Antibody Fv variants against the ribonuclease VapC

A lysine on one of the target's helices stands out at this site, because in the starting model two aspartates of the antibody heavy chain reach for it. The target is VapC from an unclassified Candidatus Omnitrophota bacterium; VapC proteins are best known as the toxic ribonucleases of toxin–antitoxin pairs. All structures and outcomes on this page were computed, not measured, so real binding could turn out differently.

Target sequence: MTFLDTNVILRYFVWDDPVKGERARRLFARIHAGRERVMTSVLVVAEVVWVAESQYGYPKVKLIELLQRFLNTPNLEIDRKDLLLAAVNLFELQPIDFIDAYHAVLMQTLGIQQIYSYDTDFDHVAGLRRIEP
Starting Fv, heavy chain then light chain: VH: EVQLQESGPSLVKPSQTLSLTCSVTGDSTNGEASSWIRKFPGNKLEYMGYILPDGDTYYHPSLKSRISITRDTSKNQHYLQLSSVTTEDTATYYCANGILEYWGEGTLVTVSA VL: DIVLTQSPATLSVTPGDSVSLSCRASQSVSSRLHWYQQKSHESPRLLIKYASYLDSGIPSRFSGSGSGTDFTLSINSVETEDFGMYFCQQSLSEPYTFGGGTKLEIK

In silico complex, binder last:
Amino acid sequence: MTFLDTNVILRYFVWDDPVKGERARRLFARIHAGRERVMTSVLVVAEVVWVAESQYGYPKVKLIELLQRFLNTPNLEIDRKDLLLAAVNLFELQPIDFIDAYHAVLMQTLGIQQIYSYDTDFDHVAGLRRIEP
Amino acid sequence: EVQLQESGPSLVKPSQTLSLTCSVTGDSTNGEASSWIRKFPGNKLEYMGYILPDGDTYYHPSLKSRISITRDTSKNQHYLQLSSVTTEDTATYYCANGILEYWGEGTLVTVSA
Amino acid sequence: DIVLTQSPATLSVTPGDSVSLSCRASQSVSSRLHWYQQKSHESPRLLIKYASYLDSGIPSRFSGSGSGTDFTLSINSVETEDFGMYFCQQSLSEPYTFGGGTKLEIK
Repeated sequence: MTFLDTNVILRYFVWDDPVKGERARRLFARIHAGRERVMTSVLVVAEVVWVAESQYGYPKVKLIELLQRFLNTPNLEIDRKDLLLAAVNLFELQPIDFIDAYHAVLMQTLGIQQIYSYDTDFDHVAGLRRIEP
Repeated sequence: EVQLQESGPSLVKPSQTLSLTCSVTGDSTNGEASSWIRKFPGNKLEYMGYILPDGDTYYHPSLKSRISITRDTSKNQHYLQLSSVTTEDTATYYCANGILEYWGEGTLVTVSA
Repeated sequence: DIVLTQSPATLSVTPGDSVSLSCRASQSVSSRLHWYQQKSHESPRLLIKYASYLDSGIPSRFSGSGSGTDFTLSINSVETEDFGMYFCQQSLSEPYTFGGGTKLEIK
């Protein structure tokens, strides 16, 4: 079992370094074939999304495409991948960033309906009530 | 540091195709979205479109029948072609990368008979 | 298309004054709202990204606030170099759009 870090994922999806990108592509091919078992965290996924947007200028439609391909990679273990996949759907449908979408899905799963937040993005989530401290 | 520079004609006749080149020097912008923006007389800015490293493009709906954005990573360049121009296409044209944190100097293109 | 409406269109101030510039979106853009400065005969310069984050090298007298539909660029103690045009821009959804601008000019 090997941990998959942000910079390897970024080389593959952003392709800013063709040499490292090709090495990452071969790794993902081995993962897909079941010859490598890897895991990563929600924090790495959130970082990949933020960096692709804020440093590389990737639009939301492209971020969703990358997320769907990454999260559907076989033999890739992420705690609560089901929540991440649901968060991609919310991210697509609402004017909310990806990490807020993840937390909205997490709250729904846990039966939590109220959030302390100054971020009005949560006002767009059905069944969720934003309150300020 | 990144520097962007537009090049191409400053005068184009109606119905012709406007072709501009954006050249990037300095730090690498590989992996970044590559964009074209124009500023009309009267200070109106219009985002024209982008191209991503994998070749995916987006074009402003009002332009999509006339616009083409392409890139050549080996030359650190991206290109704008705008066909069938009219006097309404007279503007200063800028290239930009990423989230538009780096802009070219701009090039005024006048469309005139 | 998401329309960004900037107000006022023109703001006349004396150096040393503090000012606020408004940008209102026709629908939520979340925090995907960026501010640019453009001086005469220059390219736009990114000041504030993602509503409130200063771009590298931007003086701390600039700040941004807001989320959703209502955004503010603030300049604390305007300096003579700050006069020019200010634009907001949204990157939530294509087509990306710019506001009509606010001209900051000397009184």

Numbering runs sequentially along each chain. Binder residues are always given with their chain; residues named without one belong to the target. The site consists of a helix ending at Tyr56, a short loop (Gly57, Tyr58, Pro59), the next helix with Lys62 and Glu65, and nearby loops around Asp16 and Pro95. In the starting model the lysine, Lys62, formed salt bridges with heavy-chain Asp54 and Asp56. The heavy chain covered the loop and Tyr56, while the light chain lay over Trp50, Glu53, Ser54 and Pro95.

1. The first variant carried heavy-chain I99L, in CDR-H3, where the isoleucine rested against Ser54. It was a much poorer predicted binder than the starting design, which remained the current lead. The model could not place the leucine reliably, so its contacts are unknown. The two side chains are equally large and greasy, which suggests that shape matters here.

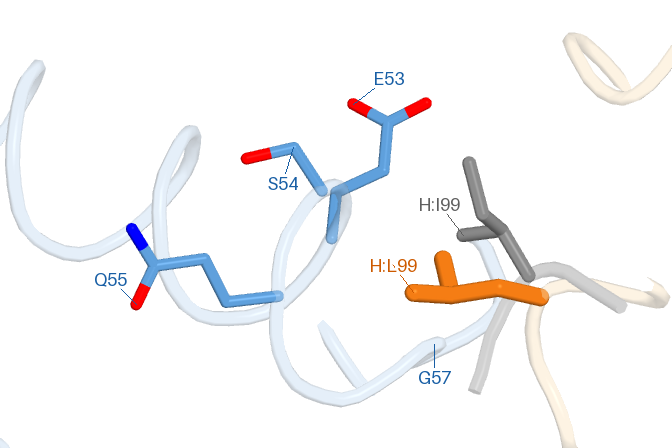
Heavy-chain I99L, with the old side chain in gray, the new one in orange and target residues Glu53, Ser54, Gln55 and Gly57 in blue. Here and below, any dashes link polar atoms that lie close in one sampled model; only those that persist from model to model count as bonds in the text.

2. Heavy-chain D56N changed a CDR-H2 aspartate that was salt-bridged to Lys62 and also lay near the like-charged Glu65. The modelled interface deteriorated badly, and the mutation was dropped. No dependable pose came out for the asparagine. It is neutral, so the likely cost was the charge attraction to Lys62, which seems to have outweighed any relief near Glu65.

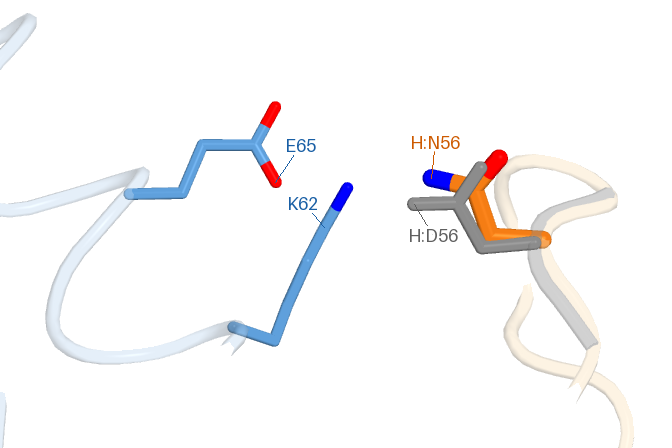
Heavy-chain D56N laid onto the earlier design's pose, with Lys62 and Glu65.

3. Light-chain L92Q, in CDR-L3, replaced a leucine that packed against Pro95. This variant was a better predicted binder and became the current lead. The glutamine still packed against Pro95, so the contacts do not explain the gain; they show only that a polar side chain was tolerated there.

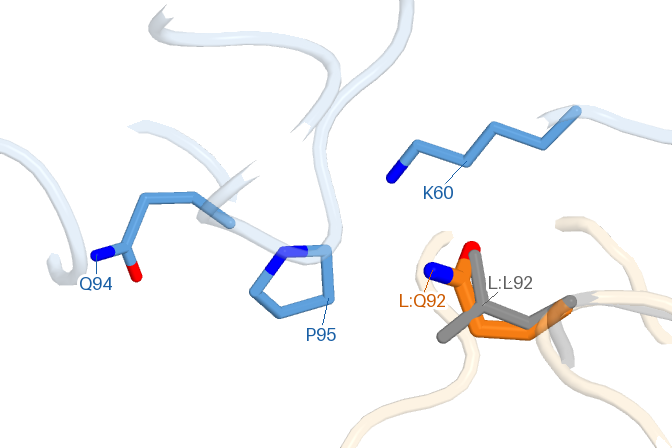
Light-chain L92Q beside Lys60, Gln94 and Pro95.

4. Heavy-chain A33N altered a CDR-H1 alanine whose backbone was hydrogen-bonded to the backbone of Tyr56 and whose side chain sat against Gly57. The variant was expected to bind about as strongly as the current lead, which was kept. Asparagine preserved both contacts, and its side chain added a hydrogen bond to the backbone of Gly57. That extra bond brought no predicted benefit, perhaps because burying a polar group has its own cost.

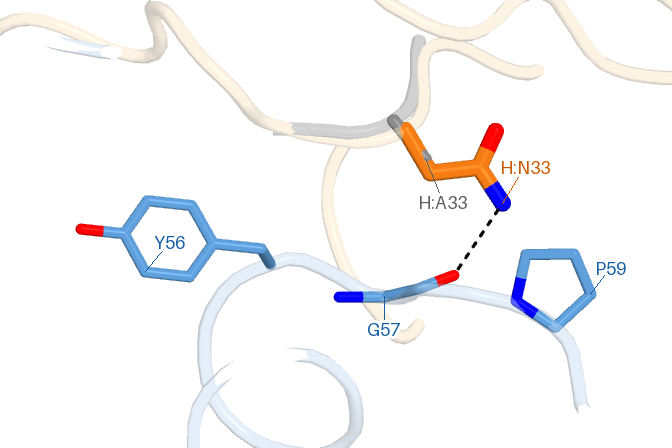
Heavy-chain A33N near Tyr56, Gly57 and Pro59.

5. Two heavy-chain mutations were combined: L52A in CDR-H2, where leucine packed on Tyr58, Pro59 and Lys62, and I99V in CDR-H3, where isoleucine met Ser54. The variant was expected to be a far weaker binder, and neither mutation was kept. Alanine made only slight contact with Tyr58, whereas valine reached Ser54 and Gln55; heavy-chain Ala33 also lost its packing on Gly57. The lost bulk at position 52 is a plausible cause, but the pair was not separated.

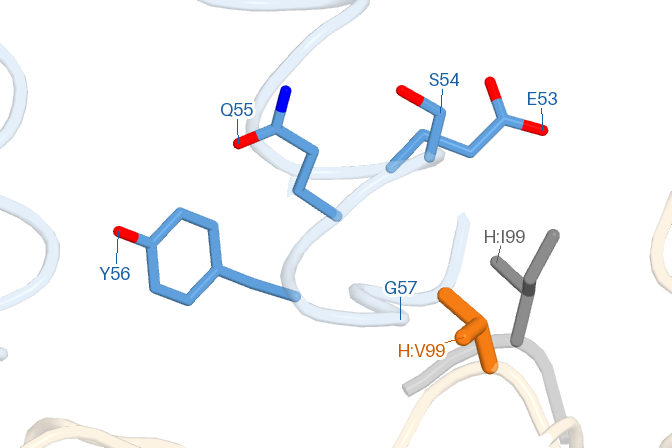
Heavy-chain I99V, one of the two mutations, with Glu53, Ser54, Gln55, Tyr56 and Gly57.

6. Heavy-chain E101Q, in CDR-H3, removed the charge from a glutamate that made only slight contact with Gln55. Predicted binding was essentially unchanged, and the current lead stayed in place. The glutamine had no lasting contact with the target. With so little contact to begin with, there was probably little to lose.

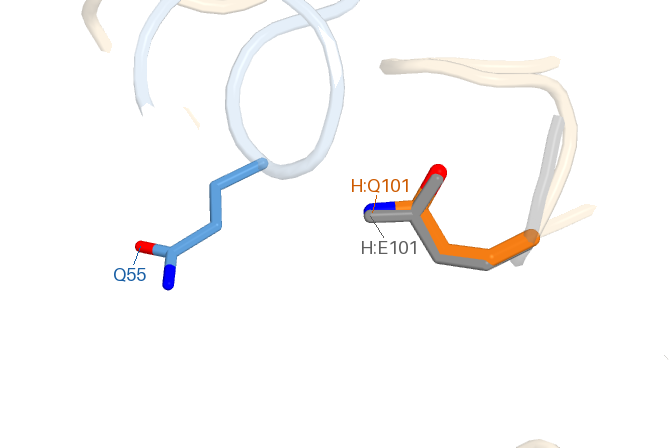
Heavy-chain E101Q facing Gln55.

7. This variant joined heavy-chain G31L, in CDR-H1, with light-chain Y50E, in CDR-L2. The glycine lightly touched Val14, Asp16, Tyr56 and Tyr58; the tyrosine packed on Trp50, Glu53 and Ser54 and hydrogen-bonded to Glu53. The result was a much poorer predicted binder, and the current lead was retained. Neither new side chain could be placed with confidence. A glutamate near Glu53 would probably meet like charge, although the leucine may have contributed too.

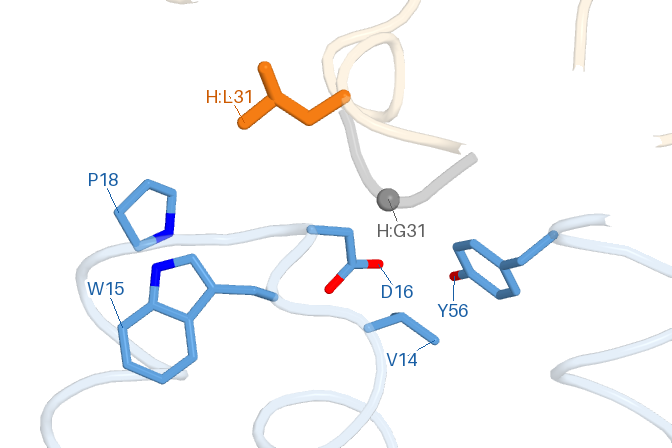
Heavy-chain G31L laid onto the earlier design's pose, with Val14, Trp15, Asp16, Pro18 and Tyr56.

8. Heavy-chain N30I, in CDR-H1, and P53G, in CDR-H2, were made together. The asparagine had packed on Asp16 and the proline on Tyr58. The modelled interface improved, and both mutations entered the current lead. Isoleucine kept the Asp16 contact, while the backbone of the new glycine hydrogen-bonded to Tyr58. A salt bridge between light-chain Arg32 and Asp97 disappeared. The new backbone bond may have helped, but the two mutations cannot be credited separately.

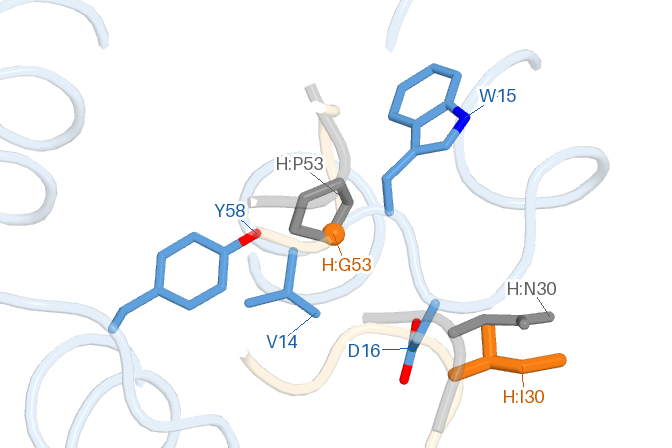
Heavy-chain N30I and P53G around Val14, Trp15, Asp16 and Tyr58.

9. Heavy-chain E32W and A33N changed neighbors in CDR-H1: a glutamate packed on Tyr56, and the alanine with its backbone bond to Tyr56 and its contact with Gly57. This was a poorer predicted binder, so the current lead stood. The tryptophan turned up against Pro18, and the asparagine side chain bonded to the backbone of Tyr56 in place of the backbone-to-backbone bond. Heavy-chain Ile30 left Asp16, heavy-chain Ile99 moved from Ser54 to Gln55, and light-chain Tyr50 now bonded to the backbone of Glu53 instead of its side chain. Losing the backbone pairing may have been part of the cost.

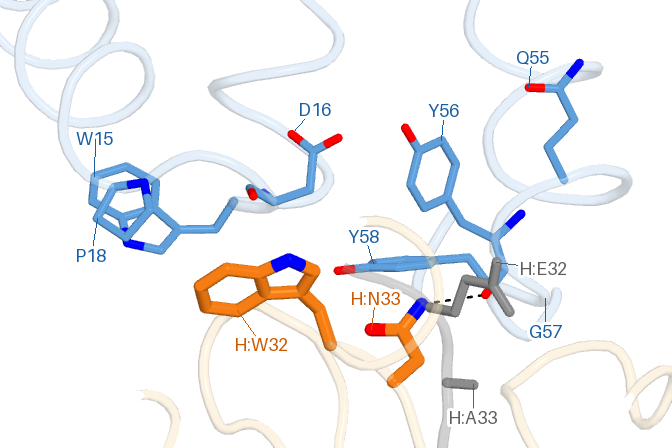
Heavy-chain E32W and A33N with Trp15, Asp16, Pro18, Gln55, Tyr56, Gly57 and Tyr58.

10. Heavy-chain A33N was then made alone on the current lead, at the alanine paired with Tyr56 and resting on Gly57. It was expected to be a far weaker binder and was not carried forward. The asparagine side chain bonded to the backbone of Tyr56 and packed on Tyr58, but the backbone pairing was gone. So were the contacts of heavy-chain Ile30 with Asp16, Glu32 with Tyr56, and Gly53 with Tyr58. The same mutation had been neutral before N30I and P53G, so its effect appears to depend on its surroundings.

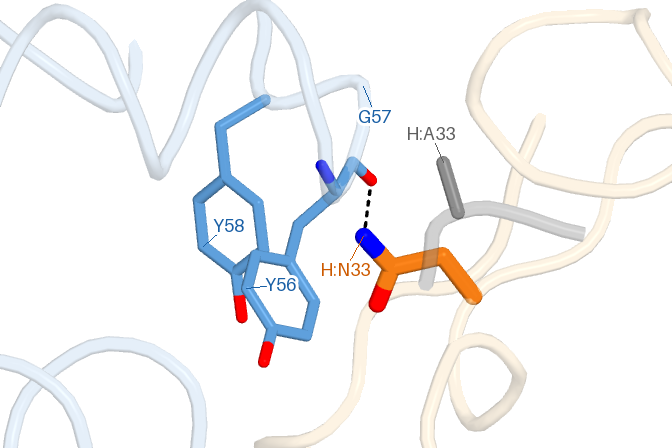
Heavy-chain A33N near Tyr56, Gly57 and Tyr58.

11. Heavy-chain E32W and A33N returned with light-chain D55N, in CDR-L2. The glutamate and alanine had their usual contacts with Tyr56 and Gly57; the aspartate had no lasting one. Again the modelled interface deteriorated, and the current lead was unchanged. Tryptophan sat on Pro18, asparagine used its side chain to reach the backbone of Tyr56, and light-chain Asn55 touched nothing steadily. Heavy-chain Ile30 lost Asp16, heavy-chain Ile99 exchanged Ser54 for Gly57, and light-chain Tyr50 lost its bond to Glu53. As in variant 9, the missing backbone pairing is a likely factor.

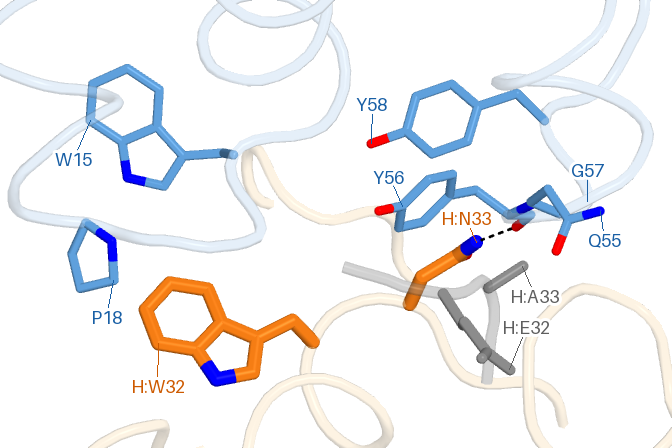
Heavy-chain E32W and A33N with Trp15, Pro18, Gln55, Tyr56, Gly57 and Tyr58.

12. Three mutations came together: heavy-chain G53A in CDR-H2, heavy-chain G98Y in CDR-H3 and light-chain E94P in CDR-L3. The first glycine's backbone bonded to Tyr58, the second brushed Tyr56 and Gly57, and the glutamate lightly touched Pro59. The variant was a much poorer predicted binder, and all three were dropped. None of the new residues had a reliable position. A bulky tyrosine in place of glycine may have crowded the loop, but no single mutation can be blamed.

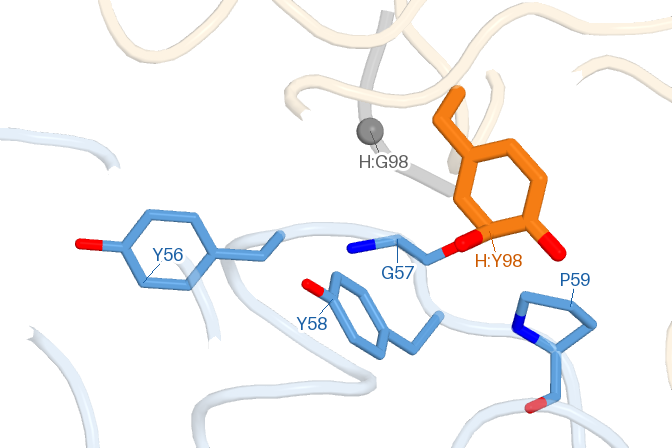
Heavy-chain G98Y, one of the three mutations, with Tyr56, Gly57, Tyr58 and Pro59.

13. Heavy-chain L52M, in CDR-H2, was paired with light-chain S30G, in CDR-L1. The leucine packed on Tyr58, Pro59 and Lys62, and the serine hydrogen-bonded to Asp121. Predicted binding fell sharply, leaving the current lead as it was. Methionine kept all three contacts, but glycine only grazed Pro95 and Asp121. Light-chain Arg32 gained a salt bridge with Asp97 and light-chain Ser67 a hydrogen bond to Asp119, while heavy-chain Gly53 lost its bond to Tyr58. The missing serine bond may have contributed, though the mutations were not tested apart.

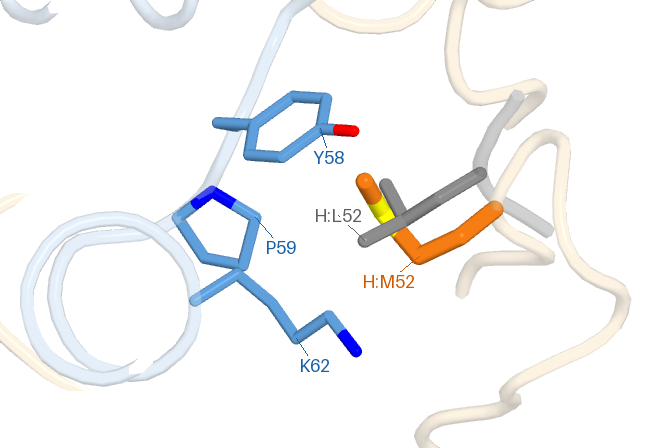
Heavy-chain L52M, one of the two mutations, against Tyr58, Pro59 and Lys62.

14. Heavy-chain E32W and A33N were made once more, now with light-chain P95H in CDR-L3. The glutamate packed on Tyr56, the alanine paired with Tyr56 and touched Gly57, and the proline had no steady contact. This variant was expected to be a stronger binder and became the current lead. The tryptophan lay on Gln55 and Tyr56. The asparagine kept the backbone pairing, and its side chain bonded to the backbone of Gly57. Heavy-chain Gly31 gained a backbone bond to Tyr58 and heavy-chain Tyr58 packed on Pro59, though heavy-chain Asp54 came near Glu65 and light-chain Tyr50 lost its bond to Glu53. Aromatic contact with Tyr56 probably helped. Only P95H separates this variant from variant 9, yet the histidine touched nothing steadily, so its role is unexplained.

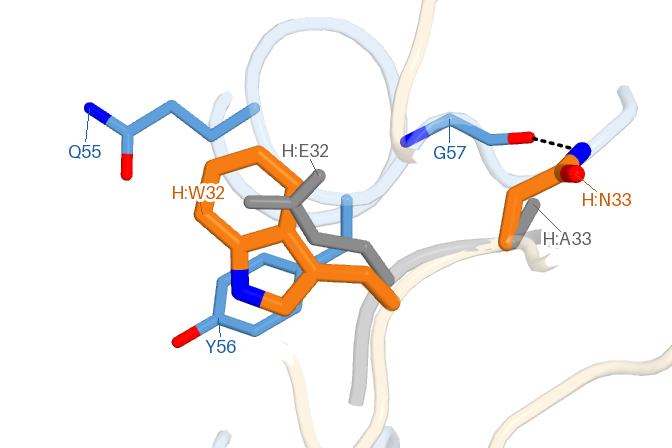
Heavy-chain E32W and A33N with Gln55, Tyr56 and Gly57.

15. Heavy-chain I30N and W32M, in CDR-H1, were combined with light-chain E94F, in CDR-L3. The isoleucine packed on Asp16, the tryptophan on Gln55 and Tyr56, and the glutamate on Pro59 and Val61. The variant was a poorer predicted binder, and the current lead held. Asparagine stayed on Asp16, but methionine kept only Tyr56 and phenylalanine only Val61. The heavy-chain contacts of Gly31 with Tyr58 and Tyr58 with Pro59 also vanished, as did the closeness of Asp54 to Glu65. The smaller reach of methionine may explain part of the loss.

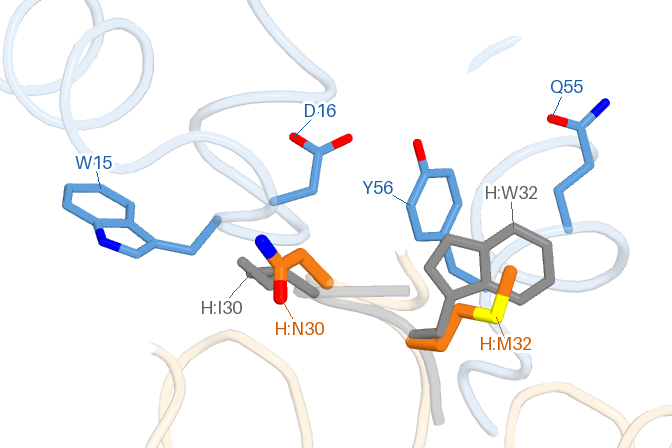
Heavy-chain I30N and W32M with Trp15, Asp16, Gln55 and Tyr56.

The best design overall was variant 14, a much better predicted binder than the starting Fv. It carries heavy-chain N30I, E32W, A33N and P53G and light-chain L92Q and P95H.

Final Fv, heavy chain then light chain: VH: EVQLQESGPSLVKPSQTLSLTCSVTGDSTIGWNSSWIRKFPGNKLEYMGYILGDGDTYYHPSLKSRISITRDTSKNQHYLQLSSVTTEDTATYYCANGILEYWGEGTLVTVSA VL: DIVLTQSPATLSVTPGDSVSLSCRASQSVSSRLHWYQQKSHESPRLLIKYASYLDSGIPSRFSGSGSGTDFTLSINSVETEDFGMYFCQQSQSEHYTFGGGTKLEIK

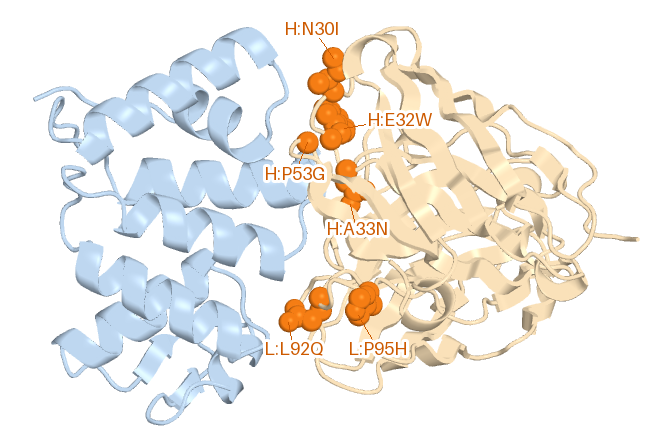
The whole final complex, target in pale blue and binder in pale orange, with the side chains that differ from the start as orange spheres.

What this target wants from a binder, as far as the predictions go, is a heavy chain fitted closely to Tyr56 through Lys62. They favor a negative charge at heavy-chain 56 for Lys62, and isoleucine at heavy-chain 99, where leucine did badly and valine failed alongside another mutation. Leucine is the safest choice at heavy-chain 52, since alanine and methionine appeared only in losing combinations. Tryptophan at heavy-chain 32 looks useful when it lies on Tyr56, not Pro18. Asparagine at heavy-chain 33 ranged from harmful to acceptable, and did best where the backbone pairing with Tyr56 survived. Glycine at heavy-chain 53 suits a backbone bond to Tyr58. On the light chain, the predictions favor keeping Tyr50 over Trp50, Glu53 and Ser54, Ser30 near Asp121, and glutamine at 92 beside Pro95. The things to avoid are losing the charge that faces Lys62 and, more tentatively, adding negative charge near Glu53 or bulk at the heavy-chain glycines 31 and 98.